The target was an OB domain-containing protein.

Target sequence: MTDSKNSMKRLPAVEKQISTIDSKSDVRVRILGTVIGNDNNSIMIDDGSGKAEVLFESPIEYIKEGQFIRIITRILPTISGFRCQGECIQVLEDFDIKLYKDSRNIISR

Starting nanobody (VHH) sequence, numbered sequentially along the chain: QVQLVQSGGGLVQAGGSLRLSCAASVRIGSFNYMGWYRQAPGKQRELVADIFWSGFTIYADSGKGRFTISRDNAKNTVYLQMNRLKPEDTAVYYCHASESGNRDDLAWGQGTQVTVSS

Structure prediction before any mutation:
């Protein structure tokens, strides 16, 4: 039995490093990284593997440079790459960036 | 293949100015970001500046306050205006662009020599 309601639900975001995002196959991703800029409705994030600009529907004034954040974003293909359309953003103030990066290096292939 | 063609380098006296240009073979608004690296003799390549597709800019400390990155979408060109040049700014300057955001998957220009004499 095919449930059309289930086919319309948002898929869970897949956790990705920026360097591993594939605009042809990734639809919604979760990125963790450091804020390197916040201008109008765009948040610039650096996760060590790369840099991305994530566009939100409205300015997010409480986000500051240097904060460690989690972003859930849709990936929208373009001719030369992709755009990130932000859906959710959360500040991870208690998160140990150093510990996070060390565990990523152990897991990364 | 994306091509980045640089121009505008050369020899200049300390305190002078130069403007570097980097023209792309595709629309530059499509890139996640573009920017400039430089490499002095015997040194590692280092970031100078990035500009993101929205126009937001980031500068390395070495050129902050003296260098300005900008772009002209109609000409598919990114510029680096370098003012109050110092002998320490002597390097080969490389334009780069990222389609994916991946730090290891950049398109590169051919490089241009900037030489600052005292």
């Amino acid at each position: 039995m095919t449930d059309s309601k289930n086919s319309m639900k948002r898929l869970p975001a897949v956790e990705k490093q920026i360097s591993t995002i594939d605009s042809k196959s990734d639809v919604r991703v979760r990125i963790l990284g450091t804020v390197i800029g916040n201008d109008n409705n765009s948040i610039m994030i650096d996760d060590g593997s790369g840099k991305a600009e994530v566009l939100f529907e409205s300015p997010i004034e409480y986000i500051k440079e240097g904060q460690f954040i989690r972003i859930i974003t849709r990936i929208l293909p373009t001719i030369s790459g992709f755009r990130c359309q932000g859906e959710c953003i959360q500040v991870l103030e208690d998160f140990d960036i150093k510990l996070y990066k060390d565990s990523r290096n152990i897991i990364s292939r | 293949q994306v091509q980045l063609v640089q121009s505008g380098g050369g020899l200049v006296q300390a305190g002078g100015s130069l403007r570097l240009s980097c023209a792309a073979s595709v629309r530059i608004g499509s890139f996640n970001y573009m920017g400039w690296y430089r490499q002095a003799p015997g040194k590692q390549r280092e970031l100078v500046a990035d500009i993101f597709w929205s126009g937001f800019t980031i500068y390395a400390d070495s050129g902050k306050g003296r260098f300005t990155i900008s772009r002209d979408n109609a000409k598919n060109t990114v510029y680096l205006q370098m003012n109050r040049l110092k002998p320490e700014d002597t390097a080969v300057y490389y334009c780069h662009a990222s389609e994916s955001g991946n730090r290891d998957d950049l398109a590169w220009g051919q490089g241009t020599q900037v030489t600052v004499s005292s």

All structures and outcomes here were predicted by computation, and none was measured.

The first step was G101->H in the binder's CDR3, where the glycine formed a backbone-to-backbone hydrogen bond with target K51. Predicted affinity fell sharply, and the starting design remained the template, the best design so far. The variant could not be placed reliably on the target, so crowding by the new ring was only a possible explanation.

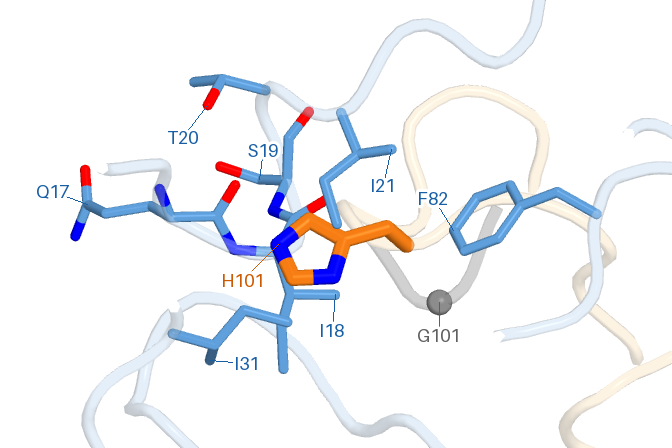
G101->H overlaid on the earlier pose, with the old side chain gray, the new one orange and target residues, including I18, S19 and F82, blue. Only one of the repeated predictions is pictured each time, with dashes for its possible hydrogen bonds; the discussion ignores those that don't recur across predictions.

Next came S54->H in CDR2. The serine hydrogen-bonded to target E53 through both its backbone and its side chain. The variant scored far below the template. No dependable binding arrangement emerged, and histidine was probably too large to reproduce the short reach of the hydroxyl.

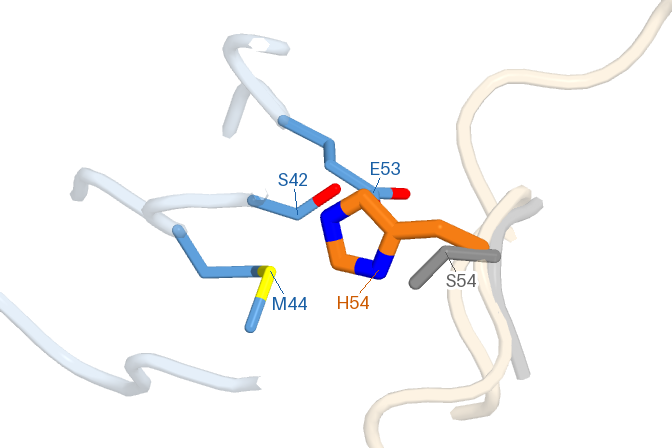
S54->H overlaid on the earlier pose, with target S42, M44 and E53.

S54->F replaced the same partner of target E53 with a nonpolar ring. Predicted affinity dropped steeply. The binder's placement was again uncertain, but the two results suggested that this acidic target residue favored a small hydrogen-bond donor beside it.

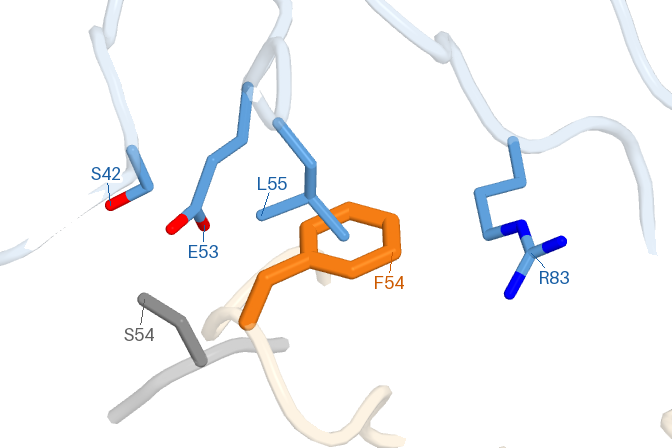
S54->F with target S42, E53, L55 and R83.

G101->S added a small polar side chain where the binder's backbone paired with target K51. It scored below the template, by less than histidine had. With no trustworthy model of the complex, the contacts offered no explanation.

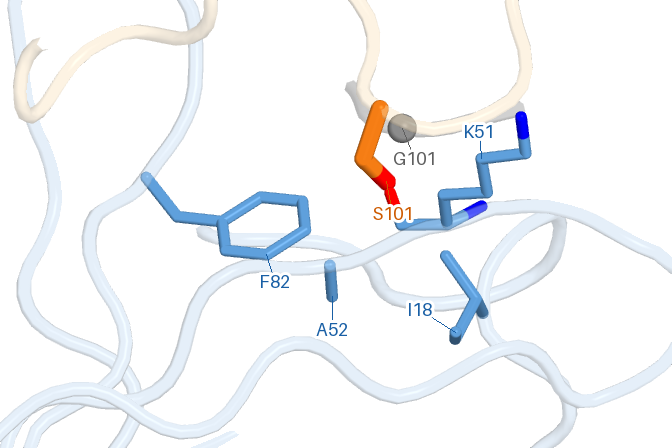
G101->S with target I18, K51, A52 and F82.

In CDR1, G29->A added a methyl group to a residue whose backbone hydrogen-bonded to target R83. Predicted affinity was essentially unchanged, and the glycine stayed. The alanine only grazed R83, which suggested that the original bond contributed little.

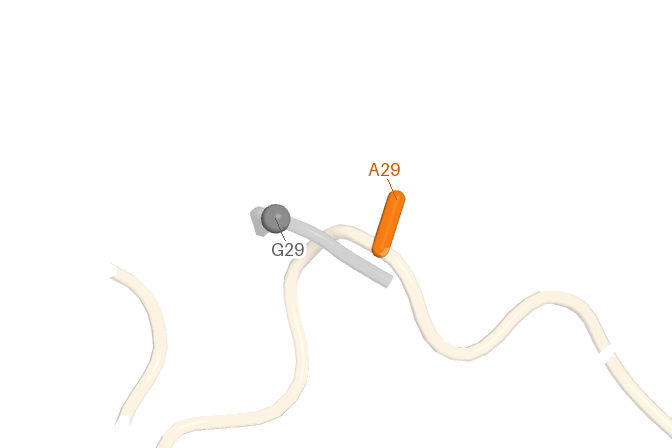
G29->A, with no target residue near enough to be drawn.

D50->Y replaced the CDR2 aspartate that formed a salt bridge with target K51. It scored far below the template. No reliable complex was predicted, plausibly because a bulky, neutral ring could not balance the lysine's charge.

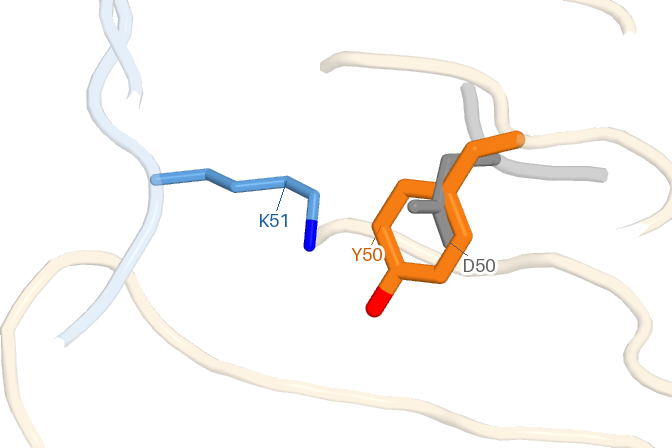
D50->Y with target K51.

Back in CDR1, the mutation S30->D altered another residue with a backbone hydrogen bond to target R83. Predicted affinity rose, and this variant became the template. The aspartate made only glancing contact with target S80 and R83, so the gain may have come from longer-range attraction to the positive arginine.

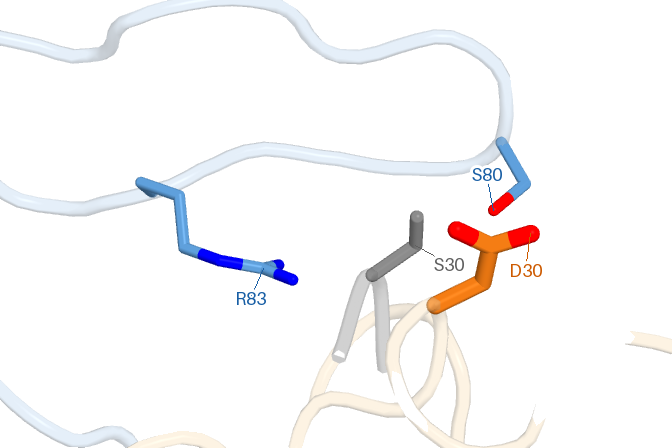
S30->D with target S80 and R83.

On this template, G101->E put an acid at the position that paired with the backbone of target K51. The variant scored about level and was not kept. The glutamate merely brushed target K24, binder N102 left target S19, and binder R103 lost its bonds to target D46 and G48. The binder appeared to have shifted, so the tie did not show that glutamate fitted the original site.

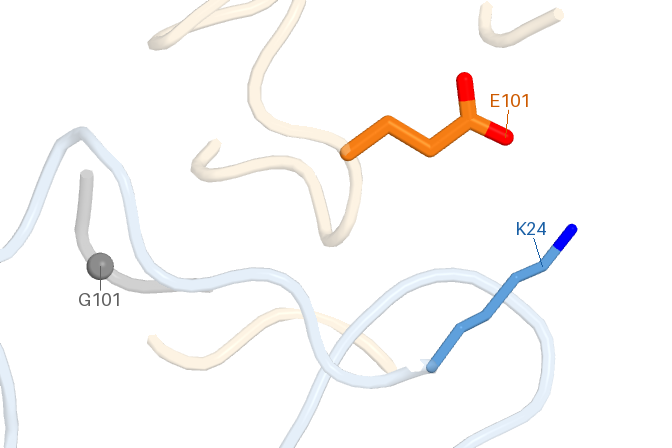
G101->E with target K24, the old binder overlaid on the new pose.

N32->Q lengthened a CDR1 side chain that had no consistent contact with the target. Predicted affinity rose, and Q32 joined the template. Its amide hydrogen-bonded to the backbones of target E53 and F82, probably brought within reach by the extra methylene. Binder D30 also gained a salt bridge with target R83, and binder F52 settled against target A52.

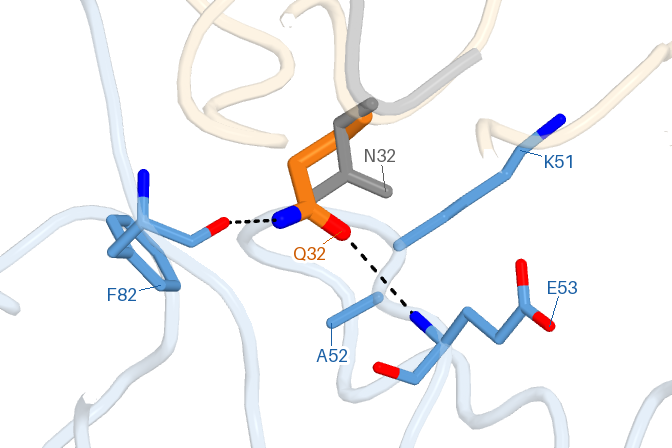
N32->Q with target K51, A52, E53 and F82.

The next step was R103->Y in CDR3. The arginine hydrogen-bonded to the backbone of target G48, paired backbones with S49 and rested on G50. Predicted affinity held steady, and the template stayed as it was. Tyrosine kept the S49 bond, hydrogen-bonded to target D46 and lay along G48 through K51, apparently an even trade.

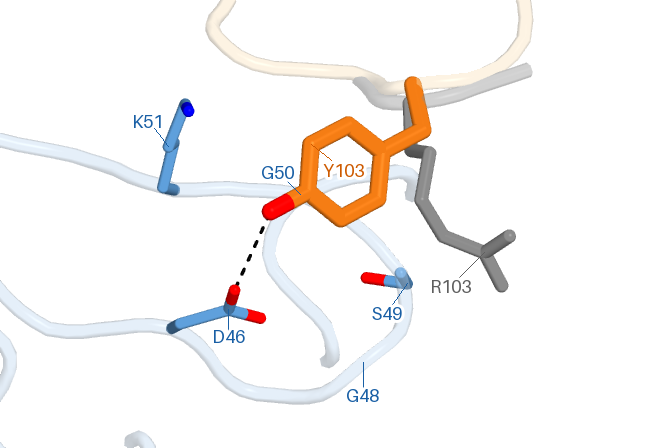
R103->Y with target D46, G48, S49, G50 and K51.

R103->G removed the side chain that lay against that same target loop, G48 to G50. The variant scored below the template. Glycine made only faint contacts elsewhere, while binder G101 lost its bond to target K51 and binder N102 left target S19. Binder D30 and S100 picked up contacts with target S80, but a large residue at 103 seemed to anchor CDR3 better.

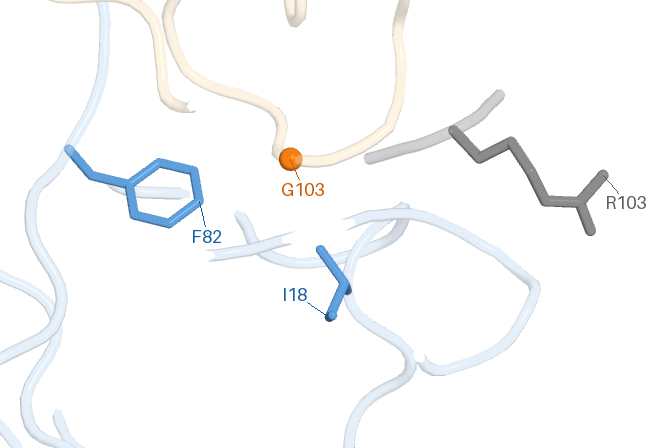
R103->G with target I18 and F82, the old binder overlaid on the new pose.

I58->N exchanged a CDR2 isoleucine, which leaned on target I36, for a polar amide. Predicted affinity fell a long way. The asparagine found no lasting partner on the target, suggesting that a hydrophobic side chain here mattered considerably.

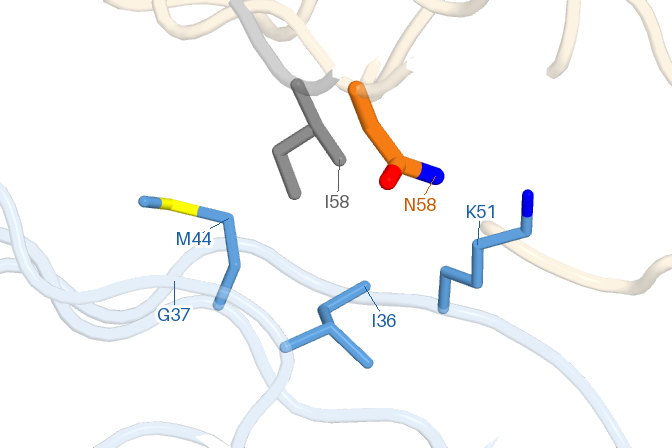
I58->N with target I36, G37, M44 and K51.

D30->N neutralized the aspartate that touched target T78 and formed the salt bridge with R83. It scored below the template. Asparagine still hydrogen-bonded to R83 and, through its backbone, to target S80. Because the two side chains were so alike in shape, the loss pointed to charge as the useful property.

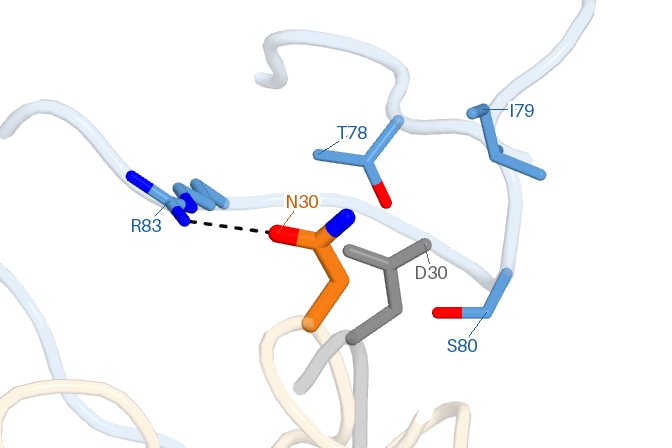
D30->N with target T78, I79, S80 and R83.

I58->F offered target I36 an aromatic neighbor in place of isoleucine. Predicted affinity barely moved, and I58 was retained. The ring only skimmed I36, and binder F52 lost its contact with target A52. Set beside the asparagine result, this suggested that nonpolar character mattered more here than exact shape.

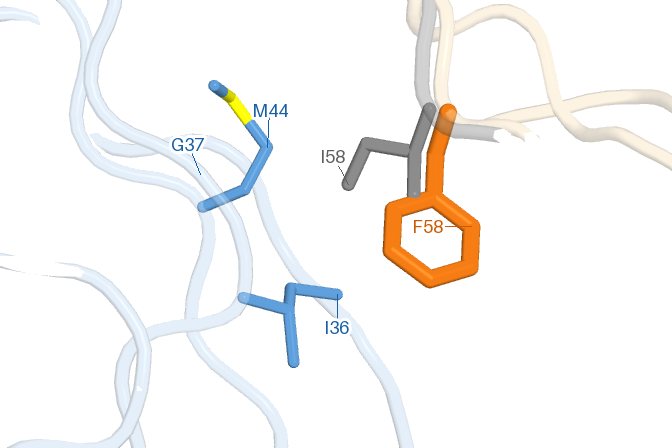
I58->F with target I36, G37 and M44.

The following step combined two mutations, F56->N/R103->Y. In CDR2, F56 lay against target G37, D39 and M44, while R103 held the target loop from G48 to G50. The pair scored above the template, and both were carried forward. N56 stayed against D39 and M44 and hydrogen-bonded to target N40, S42, E53 and the backbone of D39. Y103 made the same contacts as in its earlier test, and binder W53 gained a bond to the backbone of target E53. Since R103->Y alone had been neutral, the polar network around N56 was the likelier source of the gain, although F56->N was never tested alone and might have depended on its partner.

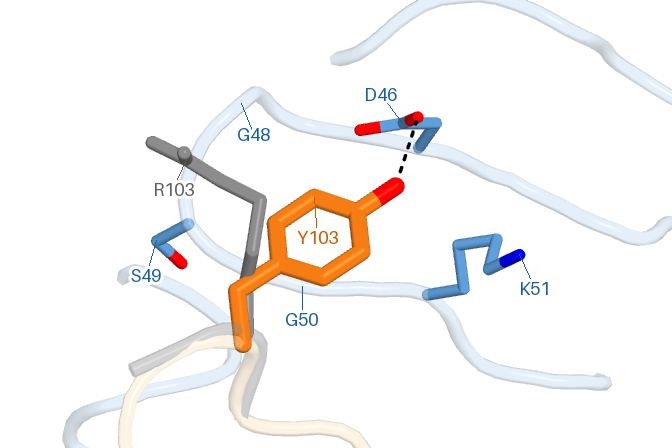
R103->Y from the paired mutations, with target D46, G48, S49, G50 and K51.

G101->Y placed a large aromatic residue at the backbone pairing with target K51. Predicted affinity fell. Tyrosine preserved that bond and nestled among target I18, K51, A52 and F82, and binder K64 gained a salt bridge with target E65. However, binder D30 lost target T78 and R83, and binder Q32 lost its bond to target E53. Making room for the ring seemed to cost CDR1 more than the new contacts repaid.

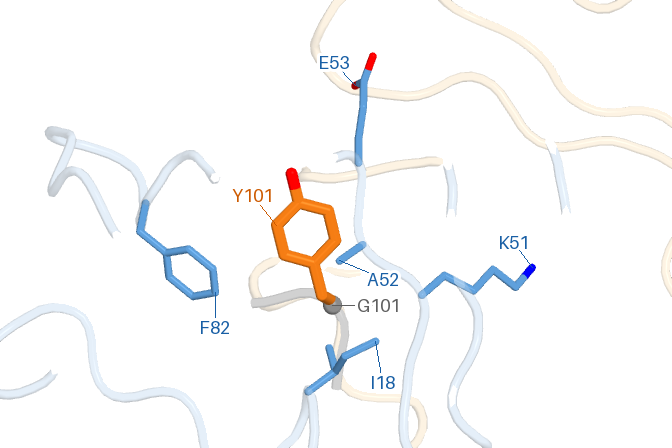
G101->Y with target I18, K51, A52, E53 and F82.

S100->V changed a CDR3 serine that was only in light contact with target I18 and F82. The variant scored on a par with the template and was not adopted. Valine sat more firmly against F82, but the added contact brought no clear predicted benefit.

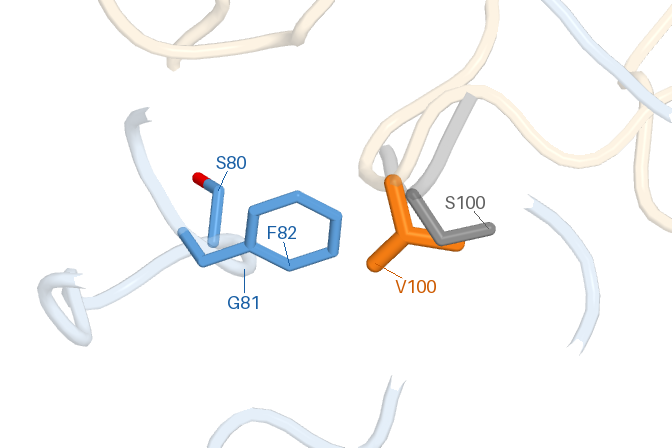
S100->V with target S80, G81 and F82.

G101->V introduced a branched side chain at the glycine bonded to the backbone of target K51. Predicted affinity fell sharply. Valine kept no stable target contact, binder D30 lost target T78 and R83, and binder Q32 lost its bond to target E53. Branching so near the backbone may have prevented the close approach that glycine allowed.

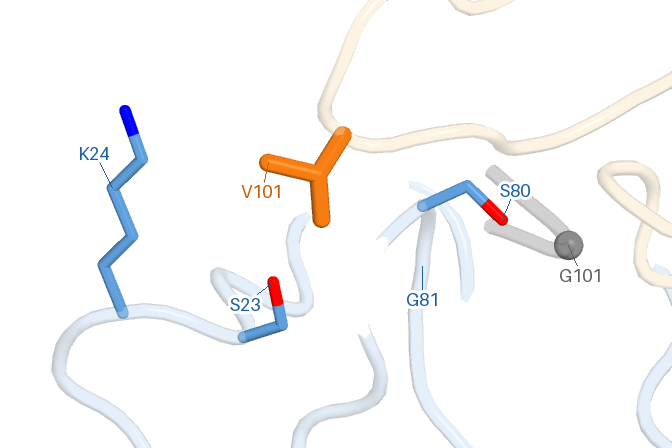
G101->V with target S23, K24, S80 and G81, the old binder overlaid on the new pose.

The best design overall carried S30->D/N32->Q/F56->N/R103->Y. It scored far above the starting nanobody, and its interface was predicted with confidence.

Final sequence: QVQLVQSGGGLVQAGGSLRLSCAASVRIGDFQYMGWYRQAPGKQRELVADIFWSGNTIYADSGKGRFTISRDNAKNTVYLQMNRLKPEDTAVYYCHASESGNYDDLAWGQGTQVTVSS

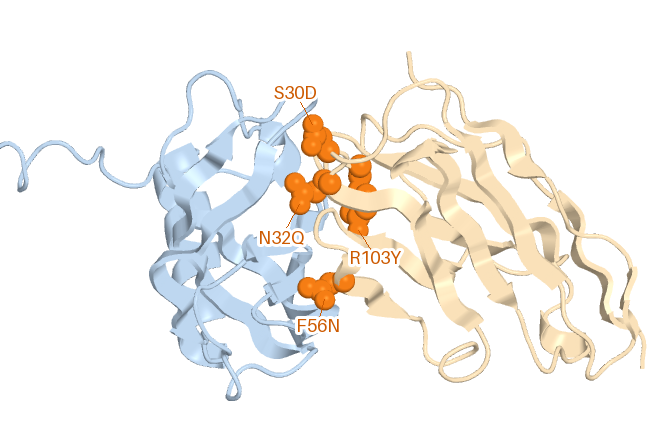
The final complex, with the target pale blue, the binder pale orange and the side chains that differ from the start as orange spheres.

The predictions favored a binder that met the target's positive residues with acids, D30 for target R83 and D50 for target K51. Around target E53 they favored hydrogen-bonding side chains of suitable reach: glutamine at binder position 32, a small serine at 54 and, at least alongside Y103, asparagine at 56. Binder Y33, F52 and W53 supplied aromatic packing around target K51 to E53, though their importance was not tested.

Binder position 58 scored best with a hydrophobic residue facing target I36, and position 103 with a large one, tyrosine or arginine, along the target loop from G48 to G50. At 101, nothing improved on glycine, and only glutamate matched it, with different contacts. The predictions disfavored rings at 54, loss of the acid at 30 or 50, a polar amide at 58, removal of the side chain at 103, and extra packing at 101 gained at the expense of CDR1's bonds.